The starting design is an antibody Fv modelled against a target known as Conserved domain protein. It sits on a largely helical surface, with both VH and VL reaching a short loop between helices.

Target sequence: MQYNEIIKQLREDRDLTQEQIATILNCSQTAYSKYEKGLREISIQNLIKLAKFYNVSMDYITGLTSNPKPNYITKNKIDINNNFGKINIK

Starting design: VH: EVKLVESGGGLVKPGGSLKLSCAASGFSFNFYRISWVRQTADKRLEWVASIFFKDLISYSGSVKGRFTISRDIARNILYLQMSSLRSEDTAMYYCARRTVRPPFKVYWGQGTLVTVSA VL: DVVVTQTPLSLPVSLGDQASISCRSSQSVVEGDGTIRLEWYLQKPGQSPKLLIYKGSNRASGVPDRFSGSGSGTDFTLKISRVEAEDLGVYYCFQHLHPPSTFGGGTKLEIK

Here is the predicted structure of the unmutated complex.
């Protein structure tokens, strides 16, 4: 699923209008509508604003995962010098 | 399972105050718009107030300036602080969460009754 | 606030009849991308309201195909092709484009 479909789903799931999101991004409703339709690319800065506003990870809002939880580093940090095994961050 | 439980209703005099609570389980308020909806005895429905996160709050014109919606995200509790109560505020108060994608449900609590009477 | 007006307020019918309920909004409820932000709910006695129709014409999950919604702009109609006893109750239309969201006054569908 591409990011333009994901931002539409996030908005609709929360019963928000395109005008409300356009106000958050400081753009016109017409410009925002084009982002959702995939007719215009959203800036990374605006996509970050949306990820923070919806409280979802950048991986989720860009379509790299189906898990909406924000990424974070646990206290069990990844050892950069140890590349012999996989570490799963939950 | 999504569950919403309202509390705090009761009998109050005109001009008085009352604070309603809605305890939620099965979902986080972080991800959803949560609303107070009231129904009067004549079956009229009114979307009284809603909040998404701390940034998007709306009120019906009939309660603006008198009611305040808020929430405690850590405890997953929604509040409605009511003041300057009038007889026309008498109603069953529900908290509600909507979804606009399948399964297309609106989740309602059982309601809490507020009676404003002299 | 946007005013949503339903007619009729009471609609007596016989079982098997067609029923038609009108909803008029004081402002258009069509979003700039063409999305209709108008819904229909049914509240049966002793129950909370349940969603029937979303986006003007789409049936919610589990809603029989005898229910249909139509309209655009400010004028919307809910039709029930063959009324059954389980359809009795109060019907509401609901706009959620213009904050605050507003309900219509309700239409009671009841047996003659």
């Amino acid at each position: 699923m591409q990011y333009n479909e994901i931002i539409k789903q996030l908005r609709e799931d929360r019963d928000l209008t395109q005008e409300q999101i356009a106000t958050i991004l400081n753009c016109s409703q017409t410009a925002y509508s084009k982002y959702e339709k995939g007719l215009r690319e959203i800036s990374i800065q605006n996509l970050i604003k949306l990820a923070k506003f919806y409280n979802v990870s950048m991986d989720y809002i860009t379509g790299l995962t189906s898990n909406p939880k924000p990424n974070y580093i646990t206290k069990n940090k990844i050892d950069i010098n140890n590349n012999f095994g996989k570490i799963n961050i939950k | 399972e999504v569950k919403l439980v309202e509390s705090g209703g009761g009998l109050v005099k005109p001009g008085g105050s009352l604070k309603l609570s809605c305890a939620a389980s099965g979902f986080s308020f972080n991800f959803y718009r949560i609303s107070w909806v009231r129904q009067t005895a004549d079956k009229r429905l009114e979307w009284v107030a809603s909040i998404f996160f701390k940034d998007l709050i709306s009120y019906s014109g009939s309660v603006k300036g008198r009611f305040t919606i808020s929430r405690d995200i850590a405890r997953n509790i929604l509040y409605l602080q009511m003041s300057s109560l009038r007889s026309e505020d008498t109603a069953m108060y529900y908290c509600a969460r909507r979804t606009v994608r399948p399964p297309f449900k609106v989740y309602w609590g059982q309601g809490t009754l507020v009676t404003v009477s002299a | 606030d946007v005013v949503v007006t339903q007619t009729p307020l009471s609609l007596p019918v016989s079982l098997g009849d067609q029923a038609s309920i009108s909803c008029r909004s004081s402002q258009s409820v069509v979003e700039g991308d063409g999305t209709i932000r108008l819904e229909w709910y049914l509240q049966k006695p002793g129950q909370s309201p349940k969603l029937l129709i979303y986006k003007g014409s789409n049936r919610a999950s589990g809603v029989p195909d005898r229910f249909s919604g139509s309209g655009s702009g400010t004028d919307f109609t809910l039709k029930i092709s063959r009324v059954e006893a389980e359809d009795l109750g109060v019907y509401y239309c609901f706009q959620h484009l213009h904050p605050p969201s507003t309900f219509g006054g309700g239409t009671k569908l009841e047996i003659k």

Numbering runs sequentially along each chain. Binder residues are marked VH or VL, and unmarked residues belong to the target. Nothing here is measured in a lab: the structures are predicted, and every effect is judged from the modelled interface.

At the outset, VH R98 and VL R37 form salt bridges with D15 in the target's loop, while VH R33 hydrogen-bonds to the backbone of R14. Nearby, VH R101 pairs with D13, VL E31 with R11, VL D33 with K8 and VL K55 with E12. VH F52 and VH L56 rest against L16 and F53. Each design below is compared with the parent sequence, meaning the best one so far.

What does VH F52Y/K54G do in CDR-H2? The design is more likely to bind, by the model, and becomes the parent sequence. VH F52 lies against R14, L16 and F53, whereas the tyrosine lies against L16 and Q20, a polar neighbor that may suit its hydroxyl. The glycine grazes F53, replacing a lysine with no steady contact. VH R33 also gains a salt bridge with D15, and VH F31 settles against D13 and R14. Neither substitution can be credited alone.

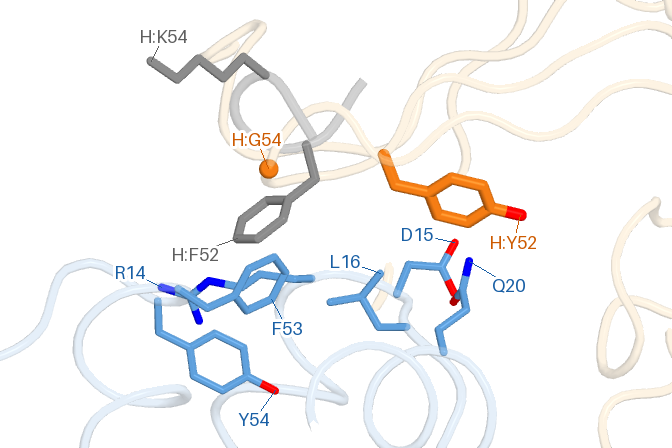
VH F52Y/K54G near R14, L16, Q20 and F53, with old side chains gray, new ones orange and target residues blue. Each close-up shows one of several predicted models, with close polar atoms joined by dashes; the text goes by what most predictions agree on, which may be fewer bonds.

How does VH F53Y/VL P99V, in CDR-H2 and CDR-L3, fare? It is predicted to boost binding, and both substitutions are carried forward. The tyrosine keeps the phenylalanine's packing against the target's R14, F53 and Y54, and adds hydrogen bonds to the backbone of F53 and Y54. The valine loses the proline's faint contact with Q20. The new hydroxyl is a plausible explanation, though its effect is not isolated.

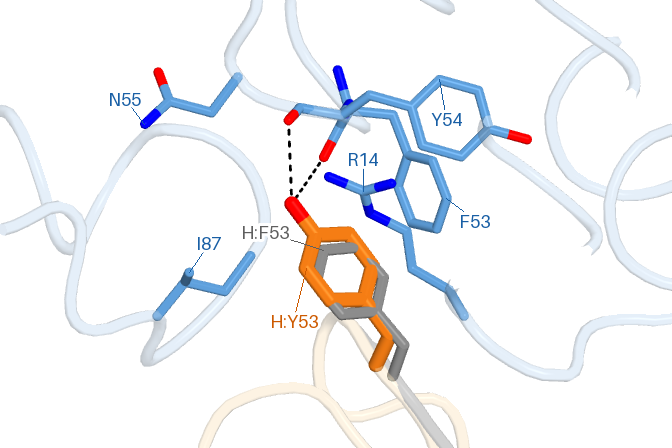
VH F53Y beside the target's R14, F53, Y54 and N55.

What happens with VL G32S in CDR-L1? The model rates this design less likely to bind, so the glycine stays. Glycine bonds to Q18 through its backbone, while serine hydrogen-bonds to Q18, Q29 and S33. The added bonds do not explain the loss, and the loop may simply prefer glycine's backbone freedom.

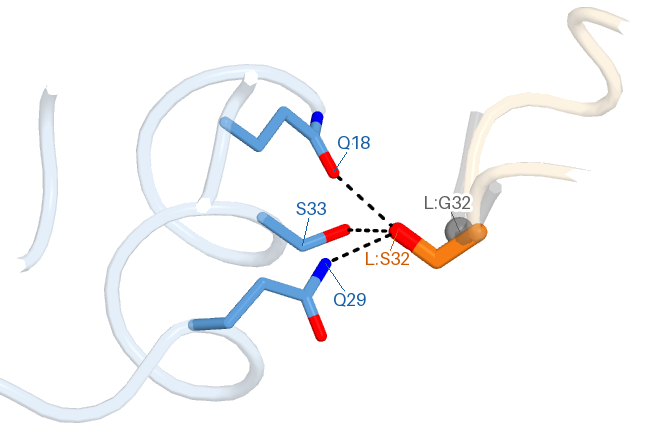
VL G32S with Q18, Q29 and S33.

What about VH R98H in CDR-H3? Predicted binding is about the same, and the parent sequence stands. Arginine packs against D15 and forms a salt bridge with it, but the shorter, mostly neutral histidine only brushes it. VH R101 also trades its salt bridge with D13 for a bond to that residue's backbone. The lost pairing with D15 seems dispensable, perhaps because VH R33 still supplies one.

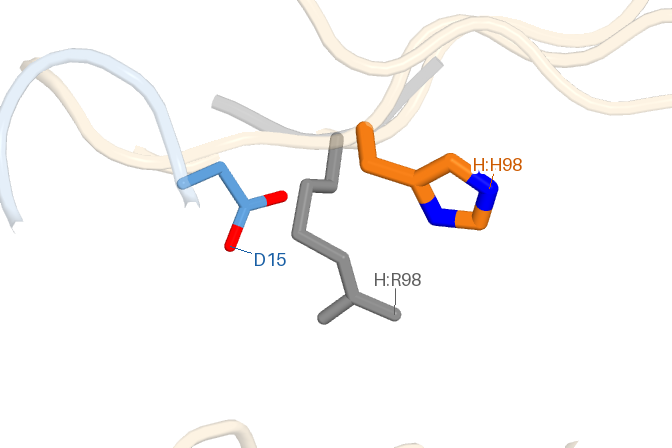
VH R98H next to D15.

What follows from VH G54I in CDR-H2? It is predicted to diminish binding sharply and is dropped. Isoleucine presses against F53, which glycine only grazes, and VH L56 picks up contact with F84. More packing is evidently not enough. A side chain here may crowd the target or strain the turn of the loop.

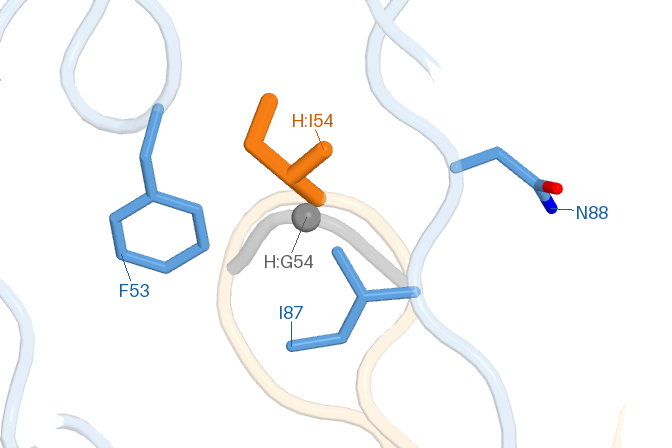
VH G54I near F53, I87 and N88, with the old binder laid onto the new pose.

How does the model treat VH R33Y in CDR-H1? This design is far less likely to bind, by its estimate, and the arginine is kept. Tyrosine lies against D15 but cannot replace the salt bridge, and VH R98 stops packing there too. The target's aspartate seems to depend more on a positive charge at VH 33 than on one at VH 98.

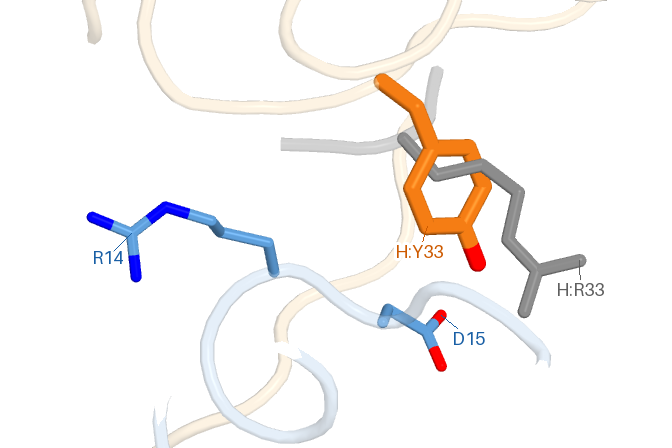
VH R33Y with R14 and D15.

What comes of VH Y32A/Y52N, spanning CDR-H1 and CDR-H2? Predicted binding falls steeply, and neither substitution is kept. Asparagine still touches L16 and bonds to the backbone of D15, but gives up the tyrosine's contact with Q20. VH 32 has no steady target contact in either form, though its ring may support the loop. Losing either aromatic residue could be responsible.

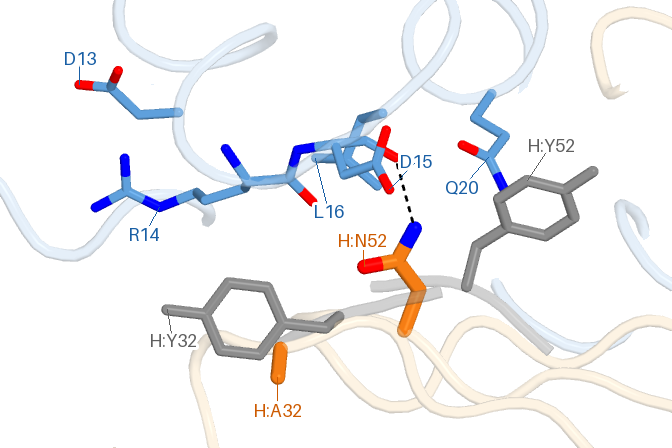
VH Y32A/Y52N near R14, D15, L16 and Q20.

Where does VH F31I, in CDR-H1, leave the design? It is about as likely to bind as before, by the model, so the parent sequence is unchanged. Phenylalanine only skims R14 in this parent, and isoleucine skims D13 and R14. Such light contact apparently does not require a ring.

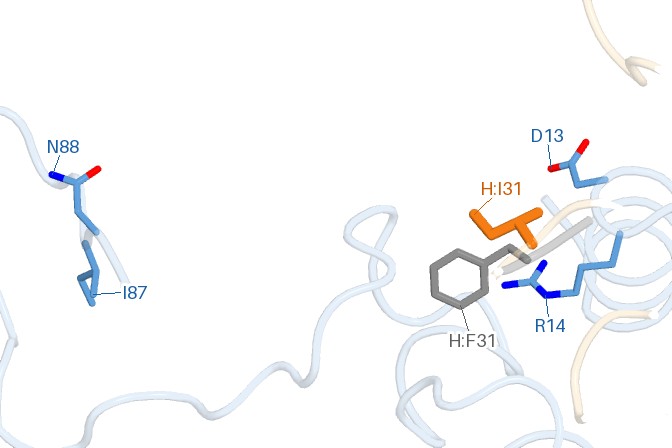
VH F31I beside D13 and R14.

What is the effect of VL G32E in CDR-L1? The model predicts greatly diminished binding, and the design is set aside. Glutamate packs against S33 and hydrogen-bonds to it, but the glycine's backbone bond to Q18 is gone. Beyond the possible cost of replacing glycine, an acid between VL E31 and VL D33 may concentrate too much negative charge.

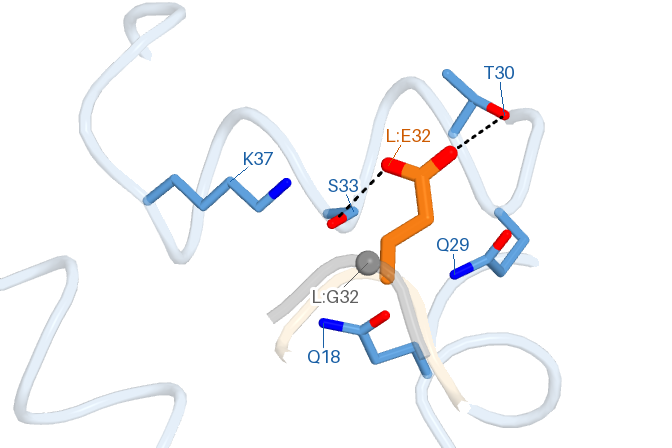
VL G32E among Q18, Q29, S33 and K37.

How does VH Y53Q/VL L97F, in CDR-H2 and CDR-L3, turn out? It is much less likely to bind, by the model, and is discarded. Glutamine hydrogen-bonds to R14 and the backbone of Y54 and packs against both, but loses the tyrosine's packing and backbone bond with the target's F53. The phenylalanine leans on T17, which leucine hardly reaches. The missing tyrosine ring is a reasonable suspect, but the added bulk in VL could also matter.

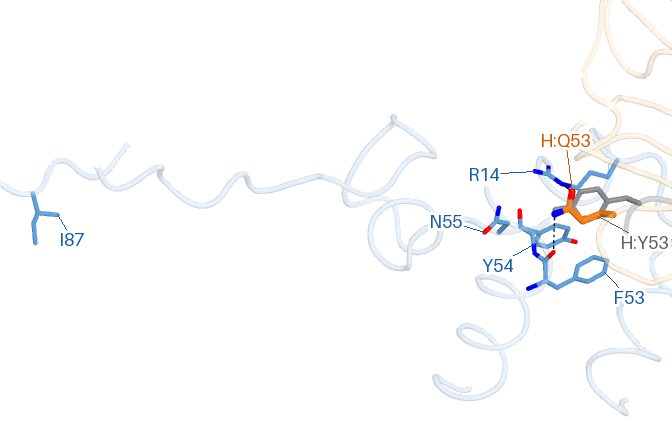
VH Y53Q with the target's R14, F53 and Y54.

What does VH F31W/L56S bring to CDR-H1 and CDR-H2? The pair is predicted to diminish binding severely and is not adopted. In the parent sequence, VH F31 brushes R14 and VH L56 rests on Q20. The model cannot place the new design with confidence, so its contacts offer no explanation.

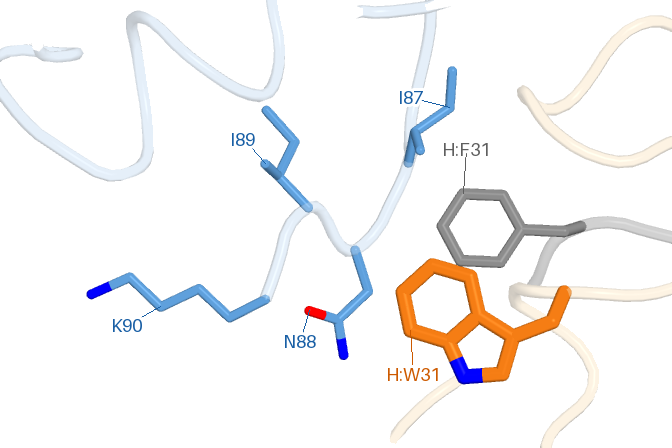
VH F31W near I87, N88, I89 and K90, with the variant laid onto the earlier design's pose.

And VH F31W/VL G32K, in CDR-H1 and CDR-L1? Binding is less likely, by the model, and the parent sequence remains. Tryptophan packs against R14 more fully than phenylalanine does. Lysine exchanges the glycine's bond to Q18 for packing on Q29 and S33 and hydrogen bonds with T30 and K37. Because the tryptophan is compatible with a pose here, suspicion for the previous design's result shifts toward VH L56S.

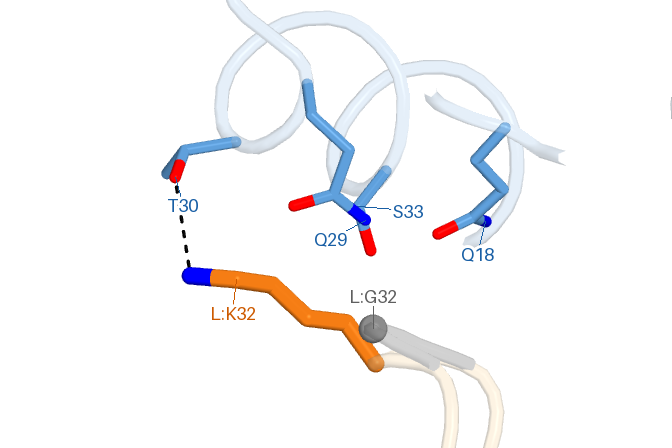
VL G32K with Q18, Q29, T30 and S33.

What does VH P103L do in CDR-H3? It is predicted to boost binding and joins the parent sequence. Neither proline nor leucine holds a steady contact with the target. Elsewhere, VH R101 gains packing against D13, while VH R98 loses its packing against D15. Removing the rigid proline may let the loop settle differently, an indirect effect.

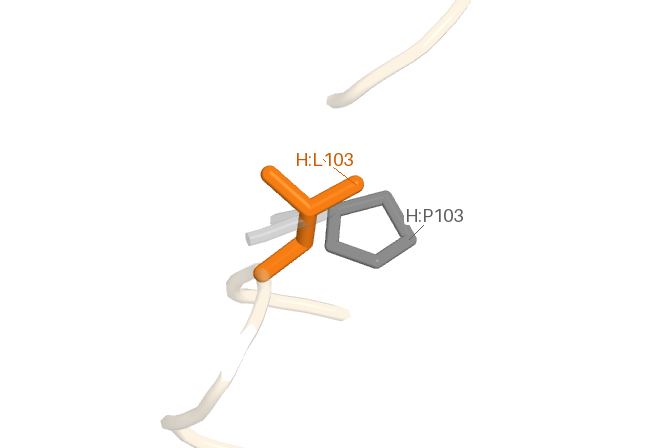
VH P103L, with no target residue close enough to be drawn.

How does VH F31L/L56D, in CDR-H1 and CDR-H2, compare? The model finds it far less likely to bind, and it goes no further. In the current parent sequence, VH F31 lies against R14 and VH L56 against Q20, I24 and F53. No reliable pose emerges for the new design. Aspartate would suit that largely nonpolar patch poorly, although the two substitutions cannot be separated.

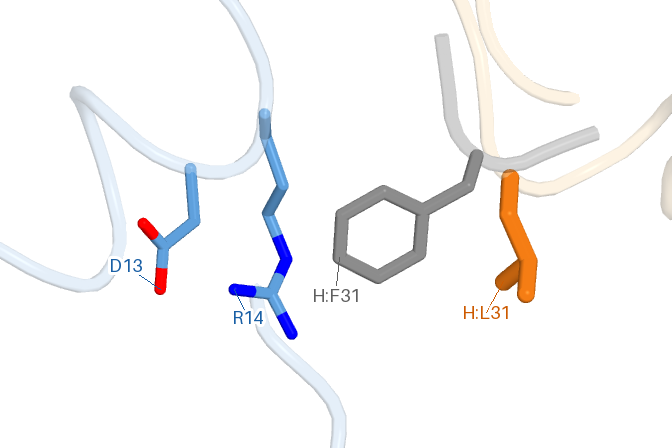
VH F31L near D13 and R14, with the variant laid onto the earlier design's pose.

What happens with VH F104L in CDR-H3? The design is more likely to bind, by the model, and becomes the parent sequence. Neither side chain touches the target steadily, and the only contact change is that VL D33 stops packing against Q18. That does not explain the gain, which may arise from packing within the antibody.

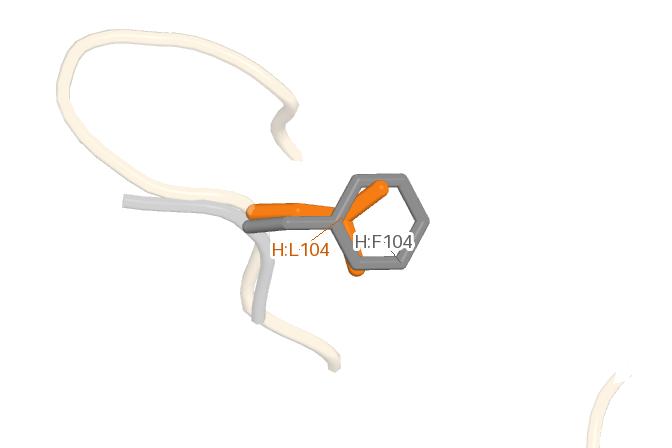
VH F104L, with the old binder laid onto the new pose and no target residue close enough to be drawn.

What results from VH Y53D/L56F in CDR-H2? Predicted binding drops heavily, so both are rejected. Aspartate only grazes the target's F53, surrendering the tyrosine's packing and backbone bonds. Phenylalanine keeps the leucine's contacts and adds L16, but the pose shifts. VH Y52 moves from Q20 toward R14 and F53, and VL R37 loses its bond to the backbone of L16. As with glutamine, removing the ring at VH 53 may be the main cost.

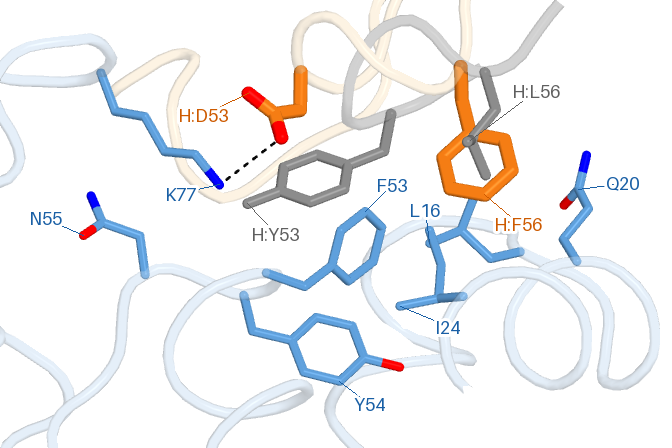
VH Y53D/L56F with the target's L16, Q20, I24, F53 and Y54.

How does VH G54S fare in CDR-H2? It is predicted to diminish binding strongly, and the glycine is retained. Serine packs against F53 where glycine scarcely touches, and VH F31 loses its packing on R14. Since small, polar serine and bulky, nonpolar isoleucine both do badly, the position probably needs glycine's lack of a side chain or its flexible backbone.

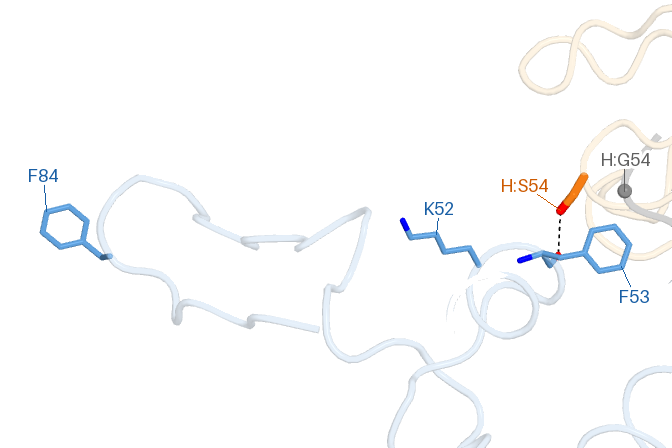
VH G54S near K52, F53 and F84.

What does VL G32K do on its own in CDR-L1? It leaves the design less likely to bind, by the model, and is not kept. Glycine now lightly touches Q18, Q29, S33 and K37, whereas lysine packs against Q29 and hydrogen-bonds to T30. Neutral, acidic and basic replacements all lose ground here, which points to loop shape more than charge alone.

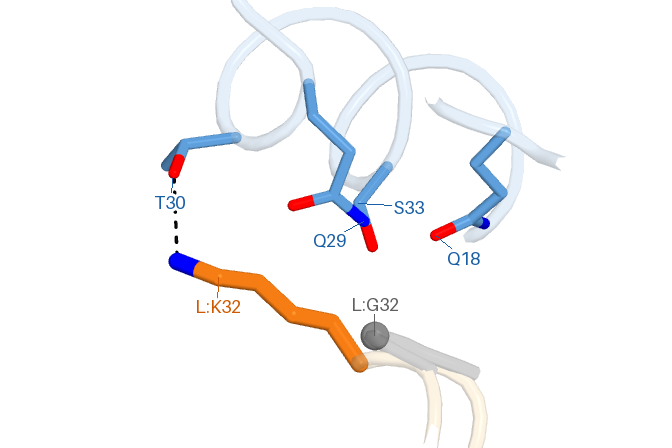
VL G32K beside Q18, Q29, T30 and S33.

The best design overall carries VH F52Y/F53Y/K54G/P103L/F104L and VL P99V. It is far more likely to bind than the starting design, by the model, and its interface is predicted with confidence.

Final design: VH: EVKLVESGGGLVKPGGSLKLSCAASGFSFNFYRISWVRQTADKRLEWVASIYYGDLISYSGSVKGRFTISRDIARNILYLQMSSLRSEDTAMYYCARRTVRPLLKVYWGQGTLVTVSA VL: DVVVTQTPLSLPVSLGDQASISCRSSQSVVEGDGTIRLEWYLQKPGQSPKLLIYKGSNRASGVPDRFSGSGSGTDFTLKISRVEAEDLGVYYCFQHLHVPSTFGGGTKLEIK

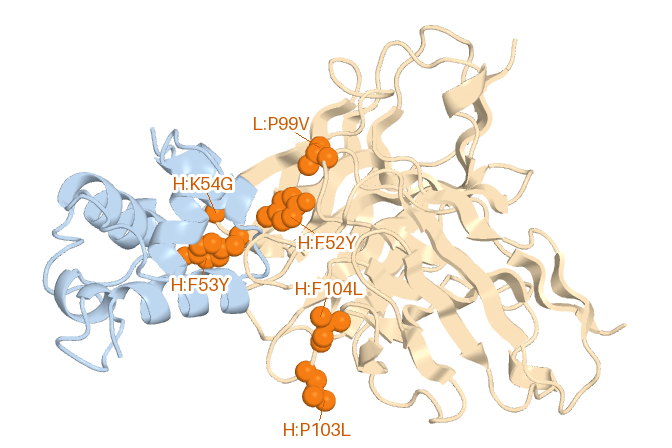
The whole final complex, with the target pale blue, the binder pale orange and side chains that differ from the start as orange spheres.

For this target, the predictions favor a positive charge facing D15, with arginine at VH 33 mattering more than arginine at VH 98. They favor an aromatic and hydrophobic CDR-H2: tyrosine at VH 52 against L16 and Q20, tyrosine at VH 53 packing on R14, F53 and Y54 and bonding to the target's backbone, and leucine at VH 56 over Q20, I24 and F53. The evidence for those three comes from paired substitutions. VH R101 pairs with D13, VL E31 and VL D33 pair with R11, and VL R37 holds the backbone of L16, though none of these is varied.

The predictions also favor leucine at VH 103 and VH 104, away from direct contact, while VH 31 accepts either phenylalanine or isoleucine. They argue against replacing glycine at VH 54 or VL 32, even when a side chain adds contacts, against removing the charge at VH 33, and against putting smaller polar or acidic residues in place of the CDR-H2 tyrosines and leucine.